Interviewer: The target is a copper-binding protein from Gammaproteobacteria, possibly a single domain of it: KPGTVHTVATAQAVGVITAIDTKENILTLDHEAIPAIKWPAMTMGFKVADPALLNGLTVGEKVDFELKIEGESQIIVAVKKSS

The starting nanobody is: DVQLVESGGGLVQAGGSLRLSCAASGFTFSSYNMYWGRQAPGKGREWVSGISYDGRLLAYASSVKGRFTISRDNAKNTLYLQMNNLKPEDTALYYCVKYTLLVDEDTGAIIPIEYWGQGTQVTVSS

Folding the sequences together gives this model.
């Protein structure tokens, strides 16, 4: 709908990085359950909104991350090392 | 009407393989993420695996990763689950699931919407 202002929905999550794909900008995480959206603990890949978010990340790190929910897409918009 | 019809279940010995299929109708299959779930006797429903609408992003429960492979054929409106190295604890009714997150435009509230099929029985003998 042109001209309609939409509230951006986000969900907070925690996981351990299992793979980083810098060509496709995909971060694969073994993440803890996200009860607010009824997601169980899983290993799942997520597209990253800004490739710069991948800088300094390594496989095996525990991170806090934020998912933007847009229709059938869940996109990482923020990543922070948990420790 | 959303319709999800699972098939391919059966009785198999431990270590064996099965391939499940789900025929989807009543919606534009290629526009939605799809999932497999299961329910063992006397237990709650458990998520097993998921696949994005375009097939590029895959998800697995830790208990099945490395043994199960989810896939989809958007031209045939069909979801698949290849199950290898089956174990007795995989015994369950397996469901095809259409799962989506509805966002309330005014509040930003996230509302999970789930459609589950009738299920196909998988029984793994020792």
């Amino acid at each position: 709908k042109p001209g309609t202002v939409h509230t951006v929905a986000t969900a907070q999550a925690v996981g351990v990085i299992t793979a980083i794909d810098t060509k496709e900008n995909i971060l694969t995480l073994d993440h803890e359950a996200i009860p607010a959206i009824k997601w169980p603990a899983m290993t799942m890949g997520f597209k990253v909104a800004d490739p710069a978010l991948l800088n300094g990340l390594t496989v095996g790190e525990k991170v806090d991350f934020e998912l933007k929910i847009e229709g059938e897409s869940q996109i990482i918009v923020a990543v922070k090392k948990s420790s | 009407d959303v319709q999800l019809v699972e098939s391919g279940g059966g009785l198999v010995q431990a270590g064996g393989s099965l391939r499940l299929s789900c025929a989807a109708s009543g919606f534009t299959f290629s526009s939605y993420n799809m999932y497999w779930g299961r329910q063992a006797p006397g237990k709650g429903r458990e998520w097993v695996s998921g696949i994005s609408y375009d097939g590029r992003l895959l998800a697995y429960a830790s208990s099945v990763k490395g043994r199960f492979t989810i896939s989809r054929d958007n031209a045939k409106n069909t979801l698949y689950l290849q199950m290898n190295n089956l174990k007795p604890e995989d015994t369950a009714l397996y469901y095809c699931v259409k799962y989506t997150l509805l966002v309330d435009e005014d509040t930003g509230a996230i509302i999970p919407i789930e459609y589950w099929g009738q299920g196909t029985q998988v029984t793994v003998s020792s």

Designer: All structures and outcomes here are computed by a structural model, and none has been verified by measurement.

Interviewer: Numbering sequentially along each chain, what do Y32F in the binder's CDR1 and L58T in CDR2 do together?

Designer: They are predicted to impair binding. Y32 rests against the target's loop residue E72, while L58 only grazes its T43–G45 strand. Without the tyrosine hydroxyl, and with a small polar residue at 58, the binder has no reliable placement. Either edit could be responsible.

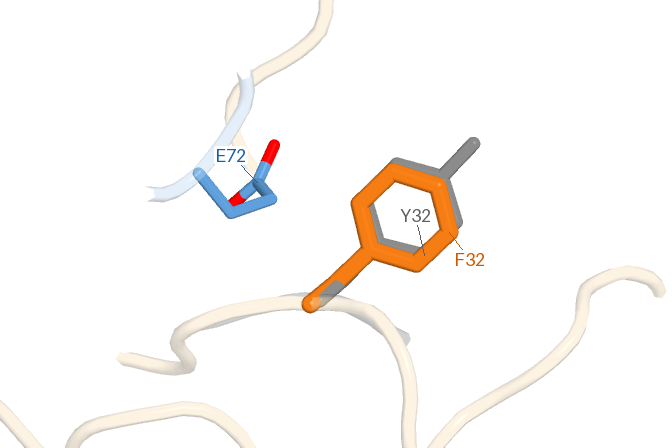
Y32F is overlaid on the parent's pose by target E72, with the old side chain gray, the new one orange and target residues blue. Each close-up shows one of several predicted models, with close polar atoms joined by dashes; only those that persist from model to model count as bonds in the text.

Interviewer: What about A59L in CDR2 with G108T in CDR3?

Designer: This design scores below the parent sequence. A59 lies against target M44, and G108 skims T7 and A9. The binding mode becomes uncertain. Leucine may crowd the strand, or threonine may restrict a loop that needs glycine's flexibility.

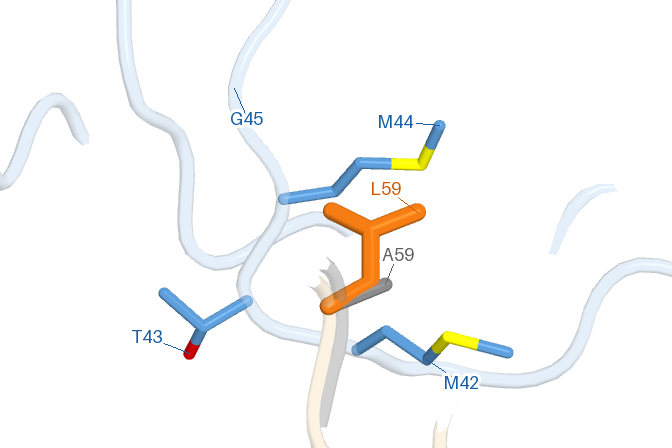
A59L is overlaid on the parent's pose beside target M42, T43, M44 and G45.

Interviewer: And L57F, in CDR2?

Designer: It is predicted to be harmful. L57 makes a hydrophobic contact with I26 on a target strand. Phenylalanine is also hydrophobic, but the model cannot settle on a complex, so a rigid ring may fit poorly here.

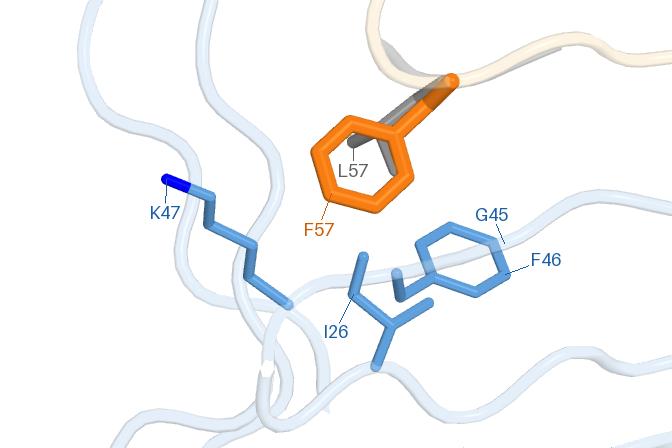
L57F is overlaid on the parent's pose near target I26, G45, F46 and K47.

Interviewer: How does Y99S in CDR3 fare?

Designer: It is expected to reduce affinity. Y99 hydrogen-bonds to the backbone of target I37 and leans on W39. Serine keeps a hydroxyl but has neither the reach nor the ring, which may explain why the pose becomes unreliable.

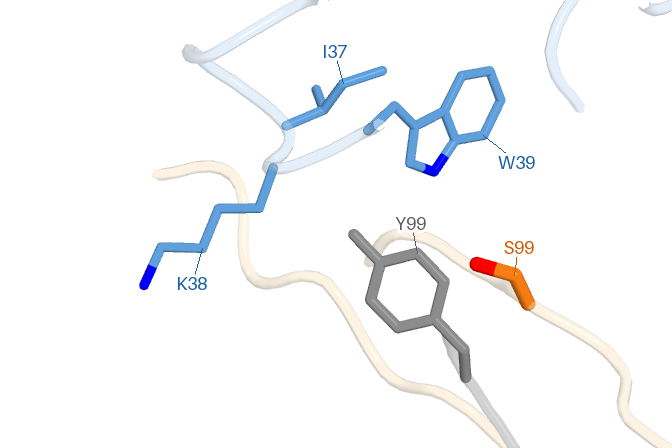
Y99S is shown with target I37, K38 and W39.

Interviewer: What happens with R56I in CDR2?

Designer: It is predicted to be beneficial, and it joins the parent sequence. R56 forms a salt bridge with target E24 but also sits near the positively charged K47. Isoleucine makes no lasting contact, so relief of that repulsion may outweigh the lost bridge. Elsewhere, binder A59 gains contact with target M42, and binder E105 leaves target H6.

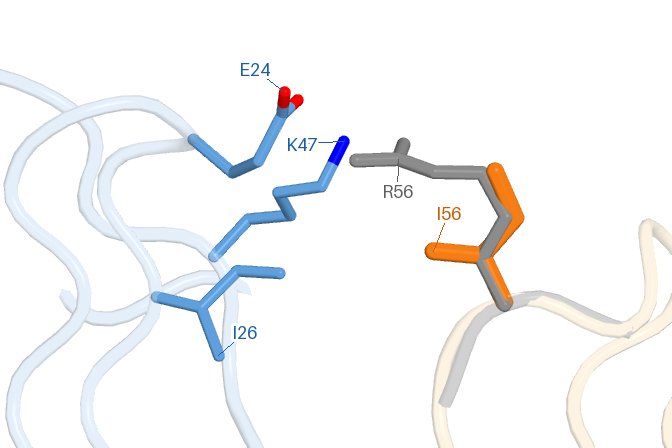
R56I is shown with target E24, I26 and K47.

Interviewer: What does I110F do in CDR3?

Designer: It is predicted to be neutral, so I110 stays. Isoleucine covers target A9 and I37, and phenylalanine extends that to T10, A36 and I69. There seems to be room for a ring, but touching more of the target brings no clear gain.

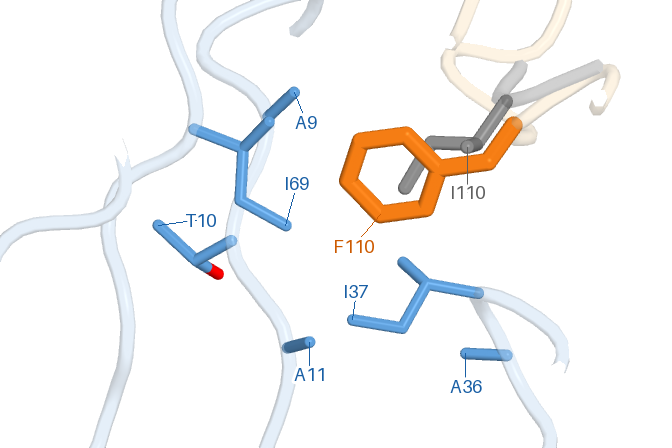
I110F is shown among target A9, T10, A11, A36, I37 and I69.

Interviewer: And G50A in CDR2?

Designer: The model predicts that it impairs binding. G50 only brushes target M42, and alanine has no steady partner. These contacts do not explain the loss, though the added methyl might disturb the binder's own packing.

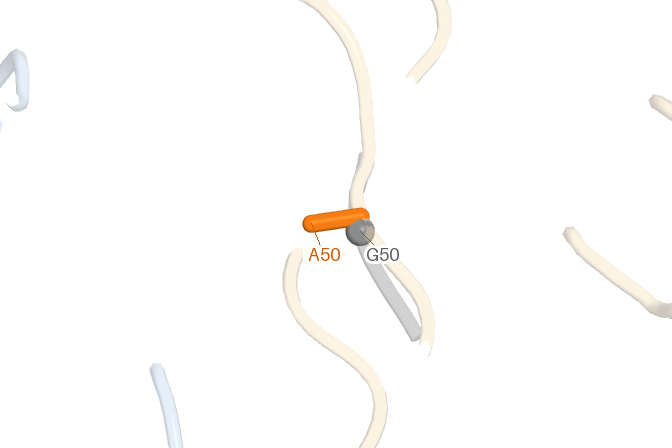
G50A is shown with no target residue near enough to draw.

Interviewer: What comes of V103W in CDR3?

Designer: It is predicted to be strongly deleterious. V103 nestles against A9 and I69 on the target's strands. Tryptophan is probably too bulky for that spot, and no dependable complex emerges.

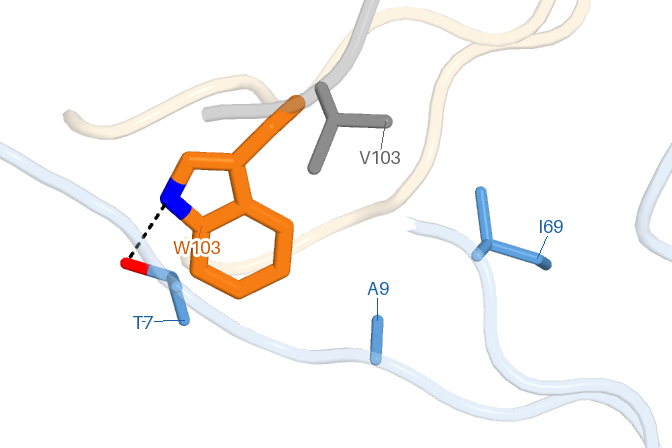
V103W is shown with target T7, A9 and I69.

Interviewer: How about I110V with P112G, both in CDR3?

Designer: Together they are expected to reduce affinity. The shorter valine hardly reaches target A9 and I37, and glycine gives up proline's contact with target K38. Thinner packing or a floppier loop could be the cost, and the two edits cannot be separated.

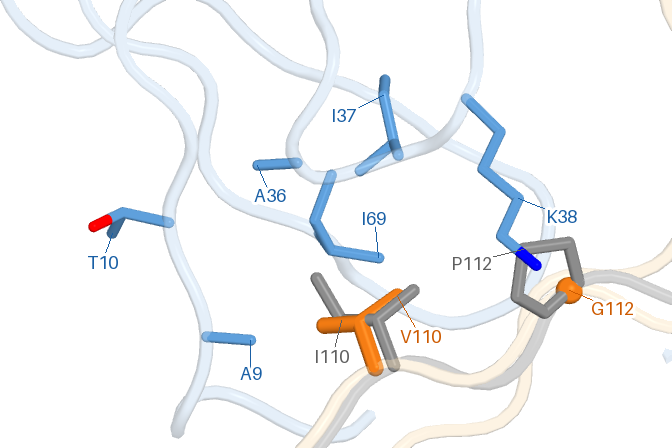
I110V and P112G are shown with target A9, T10, A36, I37, K38 and I69.

Interviewer: What is the effect of N33L in CDR1?

Designer: It is predicted to be harmful. N33 holds target E72 through hydrogen bonds involving the backbone of each residue. Leucine is similar in size, but its side chain cannot hydrogen-bond, and the placement becomes doubtful. The polar amide probably matters.

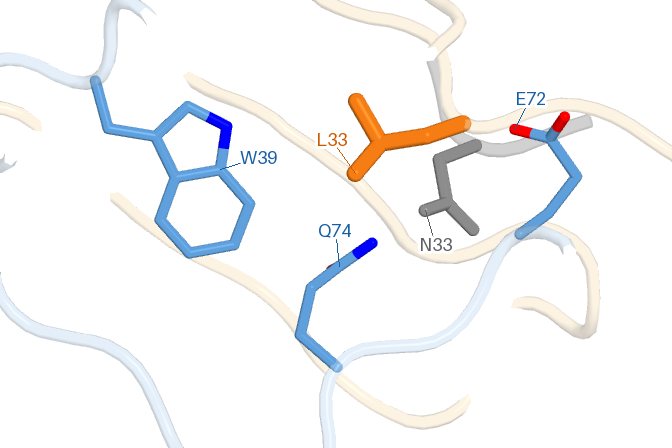
N33L is shown with target W39, E72 and Q74.

Interviewer: And L58V in CDR2 with E105S in CDR3?

Designer: The pair is predicted to be harmless but no better, and is not kept. V58 gains a backbone hydrogen bond with target G45. Position 105 loses its backbone bond with target T7, and the serine just grazes K1. The gain and loss may cancel.

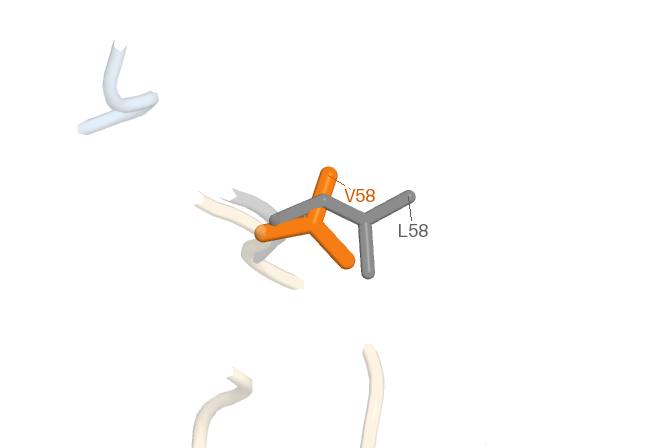
L58V is shown with no target residue close enough to include.

Interviewer: What does L101Y do in CDR3?

Designer: That design scores below the parent sequence. L101 sits against target I37 and I69, a hydrophobic patch well matched to leucine. Tyrosine brings a larger, flat ring with a polar tip that may not fit, and the model loses confidence in the pose.

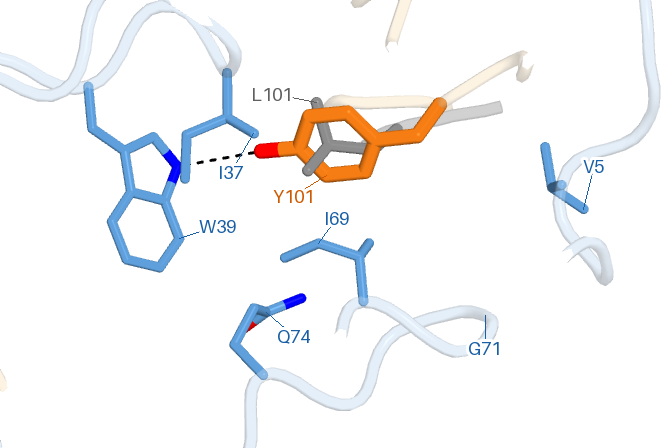
L101Y is shown among target V5, I37, W39, I69, G71 and Q74.

Interviewer: What about L58F in CDR2 with Y99F in CDR3?

Designer: They are predicted to improve binding greatly, and both enter the parent sequence. F58 forms a backbone hydrogen bond with target G45, and binder L57 gains contact with target F46. F99 loses the hydrogen bond to target I37 but lies against K38 and W39. Given the serine result, the ring at 99 may matter more than the hydroxyl. Neither edit can take the credit alone, and the G45 bond also appears in the neutral design with V58.

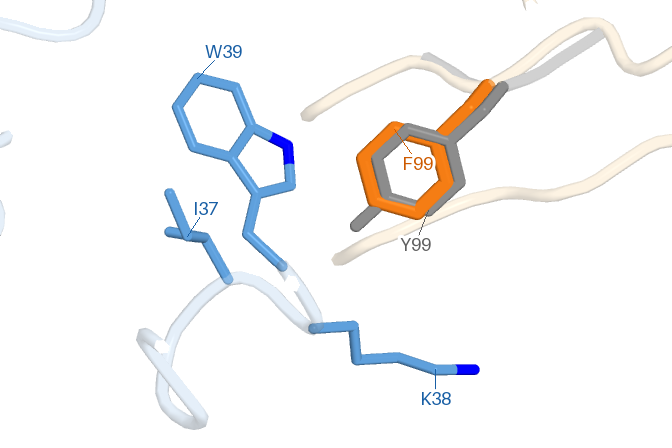
Y99F is shown beside target I37, K38 and W39.

Interviewer: How does T100S in CDR3 compare?

Designer: It is predicted to be neutral, so T100 remains. In this parent sequence threonine only skims target E72, whereas serine hydrogen-bonds to it. The extra bond makes no clear difference, perhaps because binder N33 already engages that glutamate.

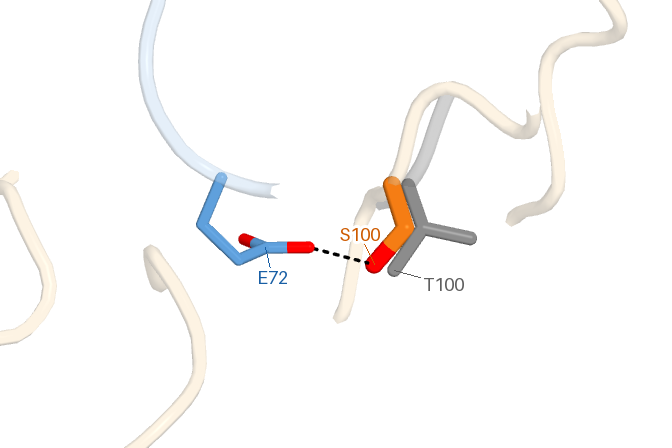
T100S is shown with target E72.

Interviewer: And S31G in CDR1?

Designer: It scores level with the parent sequence and is set aside. Serine and glycine both make only glancing contact with target E72, so this side chain appears to contribute little.

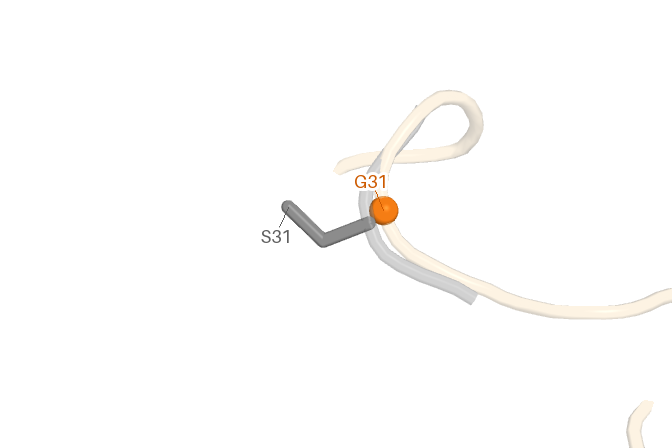
S31G is shown with no target residue within drawing range.

Interviewer: What happens with L101V in CDR3?

Designer: It is expected to reduce affinity sharply. Valine is shorter and branches nearer the backbone, so it probably cannot fill leucine's place against target I37 and I69. No trustworthy pose results. Taken with the tyrosine design, this suggests a site selective for size and shape.

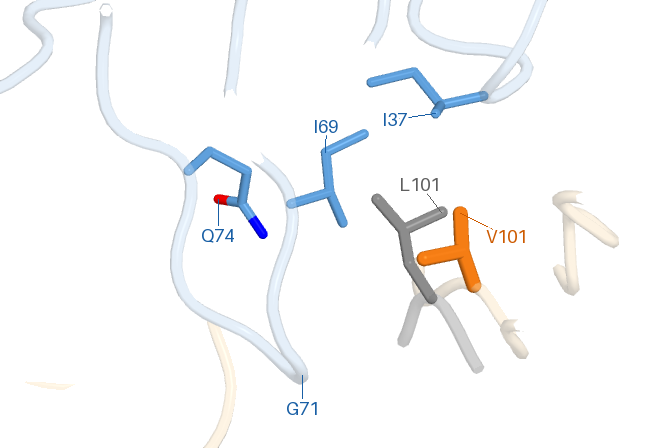
L101V is shown with target I37, I69, G71 and Q74.

Interviewer: What do Y32S in CDR1 and I56S in CDR2 do?

Designer: The combination is predicted to be very harmful, and leaves the binding mode unresolved. Y32S removes the ring lying against target E72, while I56 has only a faint contact with target K47 to lose. That points toward position 32, but neither edit there is made alone, so the case stays open.

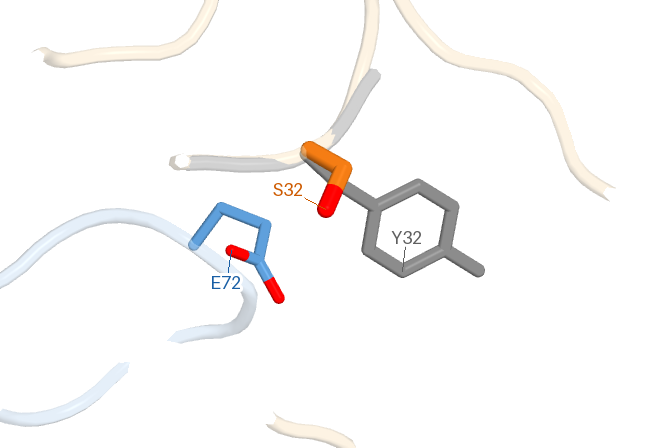
Y32S is overlaid on the parent's pose next to target E72.

Interviewer: What about Y35A in CDR1?

Designer: It is predicted to be helpful and is carried forward. Y35 scarcely meets target W39, and alanine has no steady contact. However, binder L101 now also reaches target W39 and Q74, and binder N33 gains a hydrogen bond to E72. Removing the ring may let these neighbors settle closer to the target.

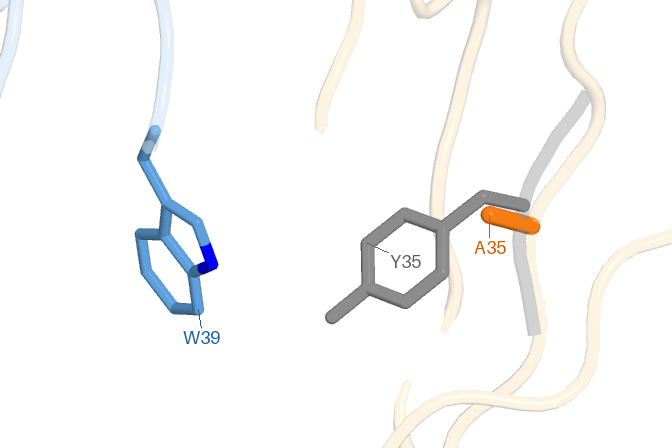
Y35A is shown with target W39.

Interviewer: And L57W in CDR2?

Designer: This design scores far below the parent sequence. L57 now fits against target I26, G45, F46 and K47, and with tryptophan the model finds no convincing arrangement. As with phenylalanine, an aromatic ring seems too large for the space.

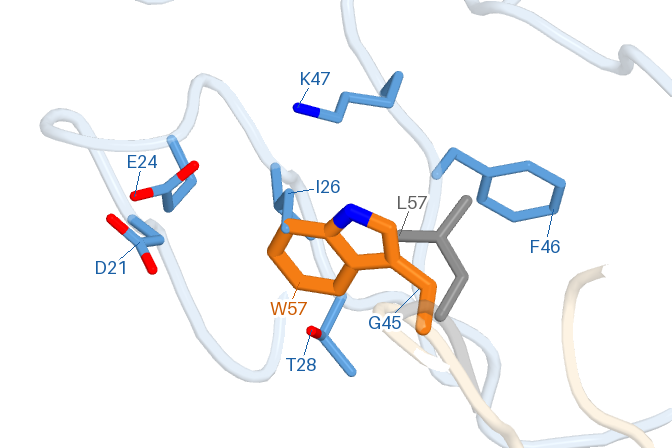
L57W is overlaid on the parent's pose among target D21, E24, I26, T28, G45, F46 and K47.

Interviewer: Which design is best overall?

Designer: The one carrying Y35A, R56I, L58F and Y99F. It scores far above the starting nanobody, and its interface is predicted with confidence.

Its sequence is: DVQLVESGGGLVQAGGSLRLSCAASGFTFSSYNMAWGRQAPGKGREWVSGISYDGILFAYASSVKGRFTISRDNAKNTLYLQMNNLKPEDTALYYCVKFTLLVDEDTGAIIPIEYWGQGTQVTVSS

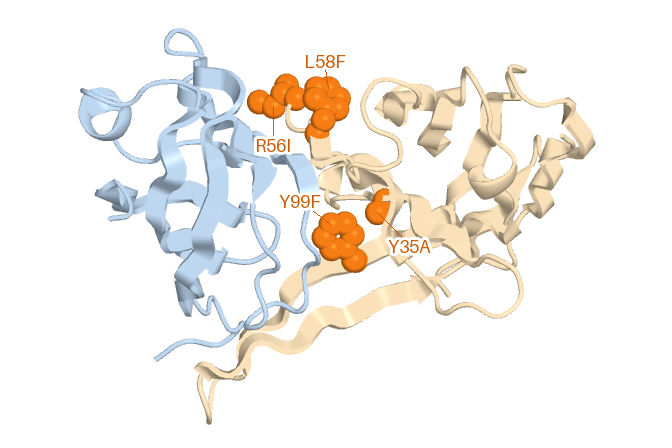
The final complex is shown with the target pale blue, the binder pale orange and the side chains that differ from the start as orange spheres.

Interviewer: So what does this target want from a binder?

Designer: The predictions favor close-fitting aliphatic side chains on its hydrophobic patches. Binder L101 suits target I37, W39 and I69, a compact V103 suits the region around A9, and L57 suits I26 and F46. Position 110 accepts isoleucine or phenylalanine, beside P112, which meets target K38.

They also favor pairing with the target's exposed strand, through backbone bonds from binder F58 to G45 and Y60 to T43. Binder W47 and A59 cover the neighboring methionines, M42 and, for A59, M44. Target E72 is best served by a polar N33, flanked by binder Y32, Y53 and T100. Phenylalanines at 58 and 99 are favored as a pair, although F99 has no steady target contact in the final model. Alanine is preferred at 35, glycine at 50 and an uncharged isoleucine at 56.

The predictions argue against aromatic rings at 57, 101 or 103, shrinking 99 or 101, leucine at 33, and arginine at 56 near target K47. An added contact or hydrogen bond does not by itself mean better predicted binding.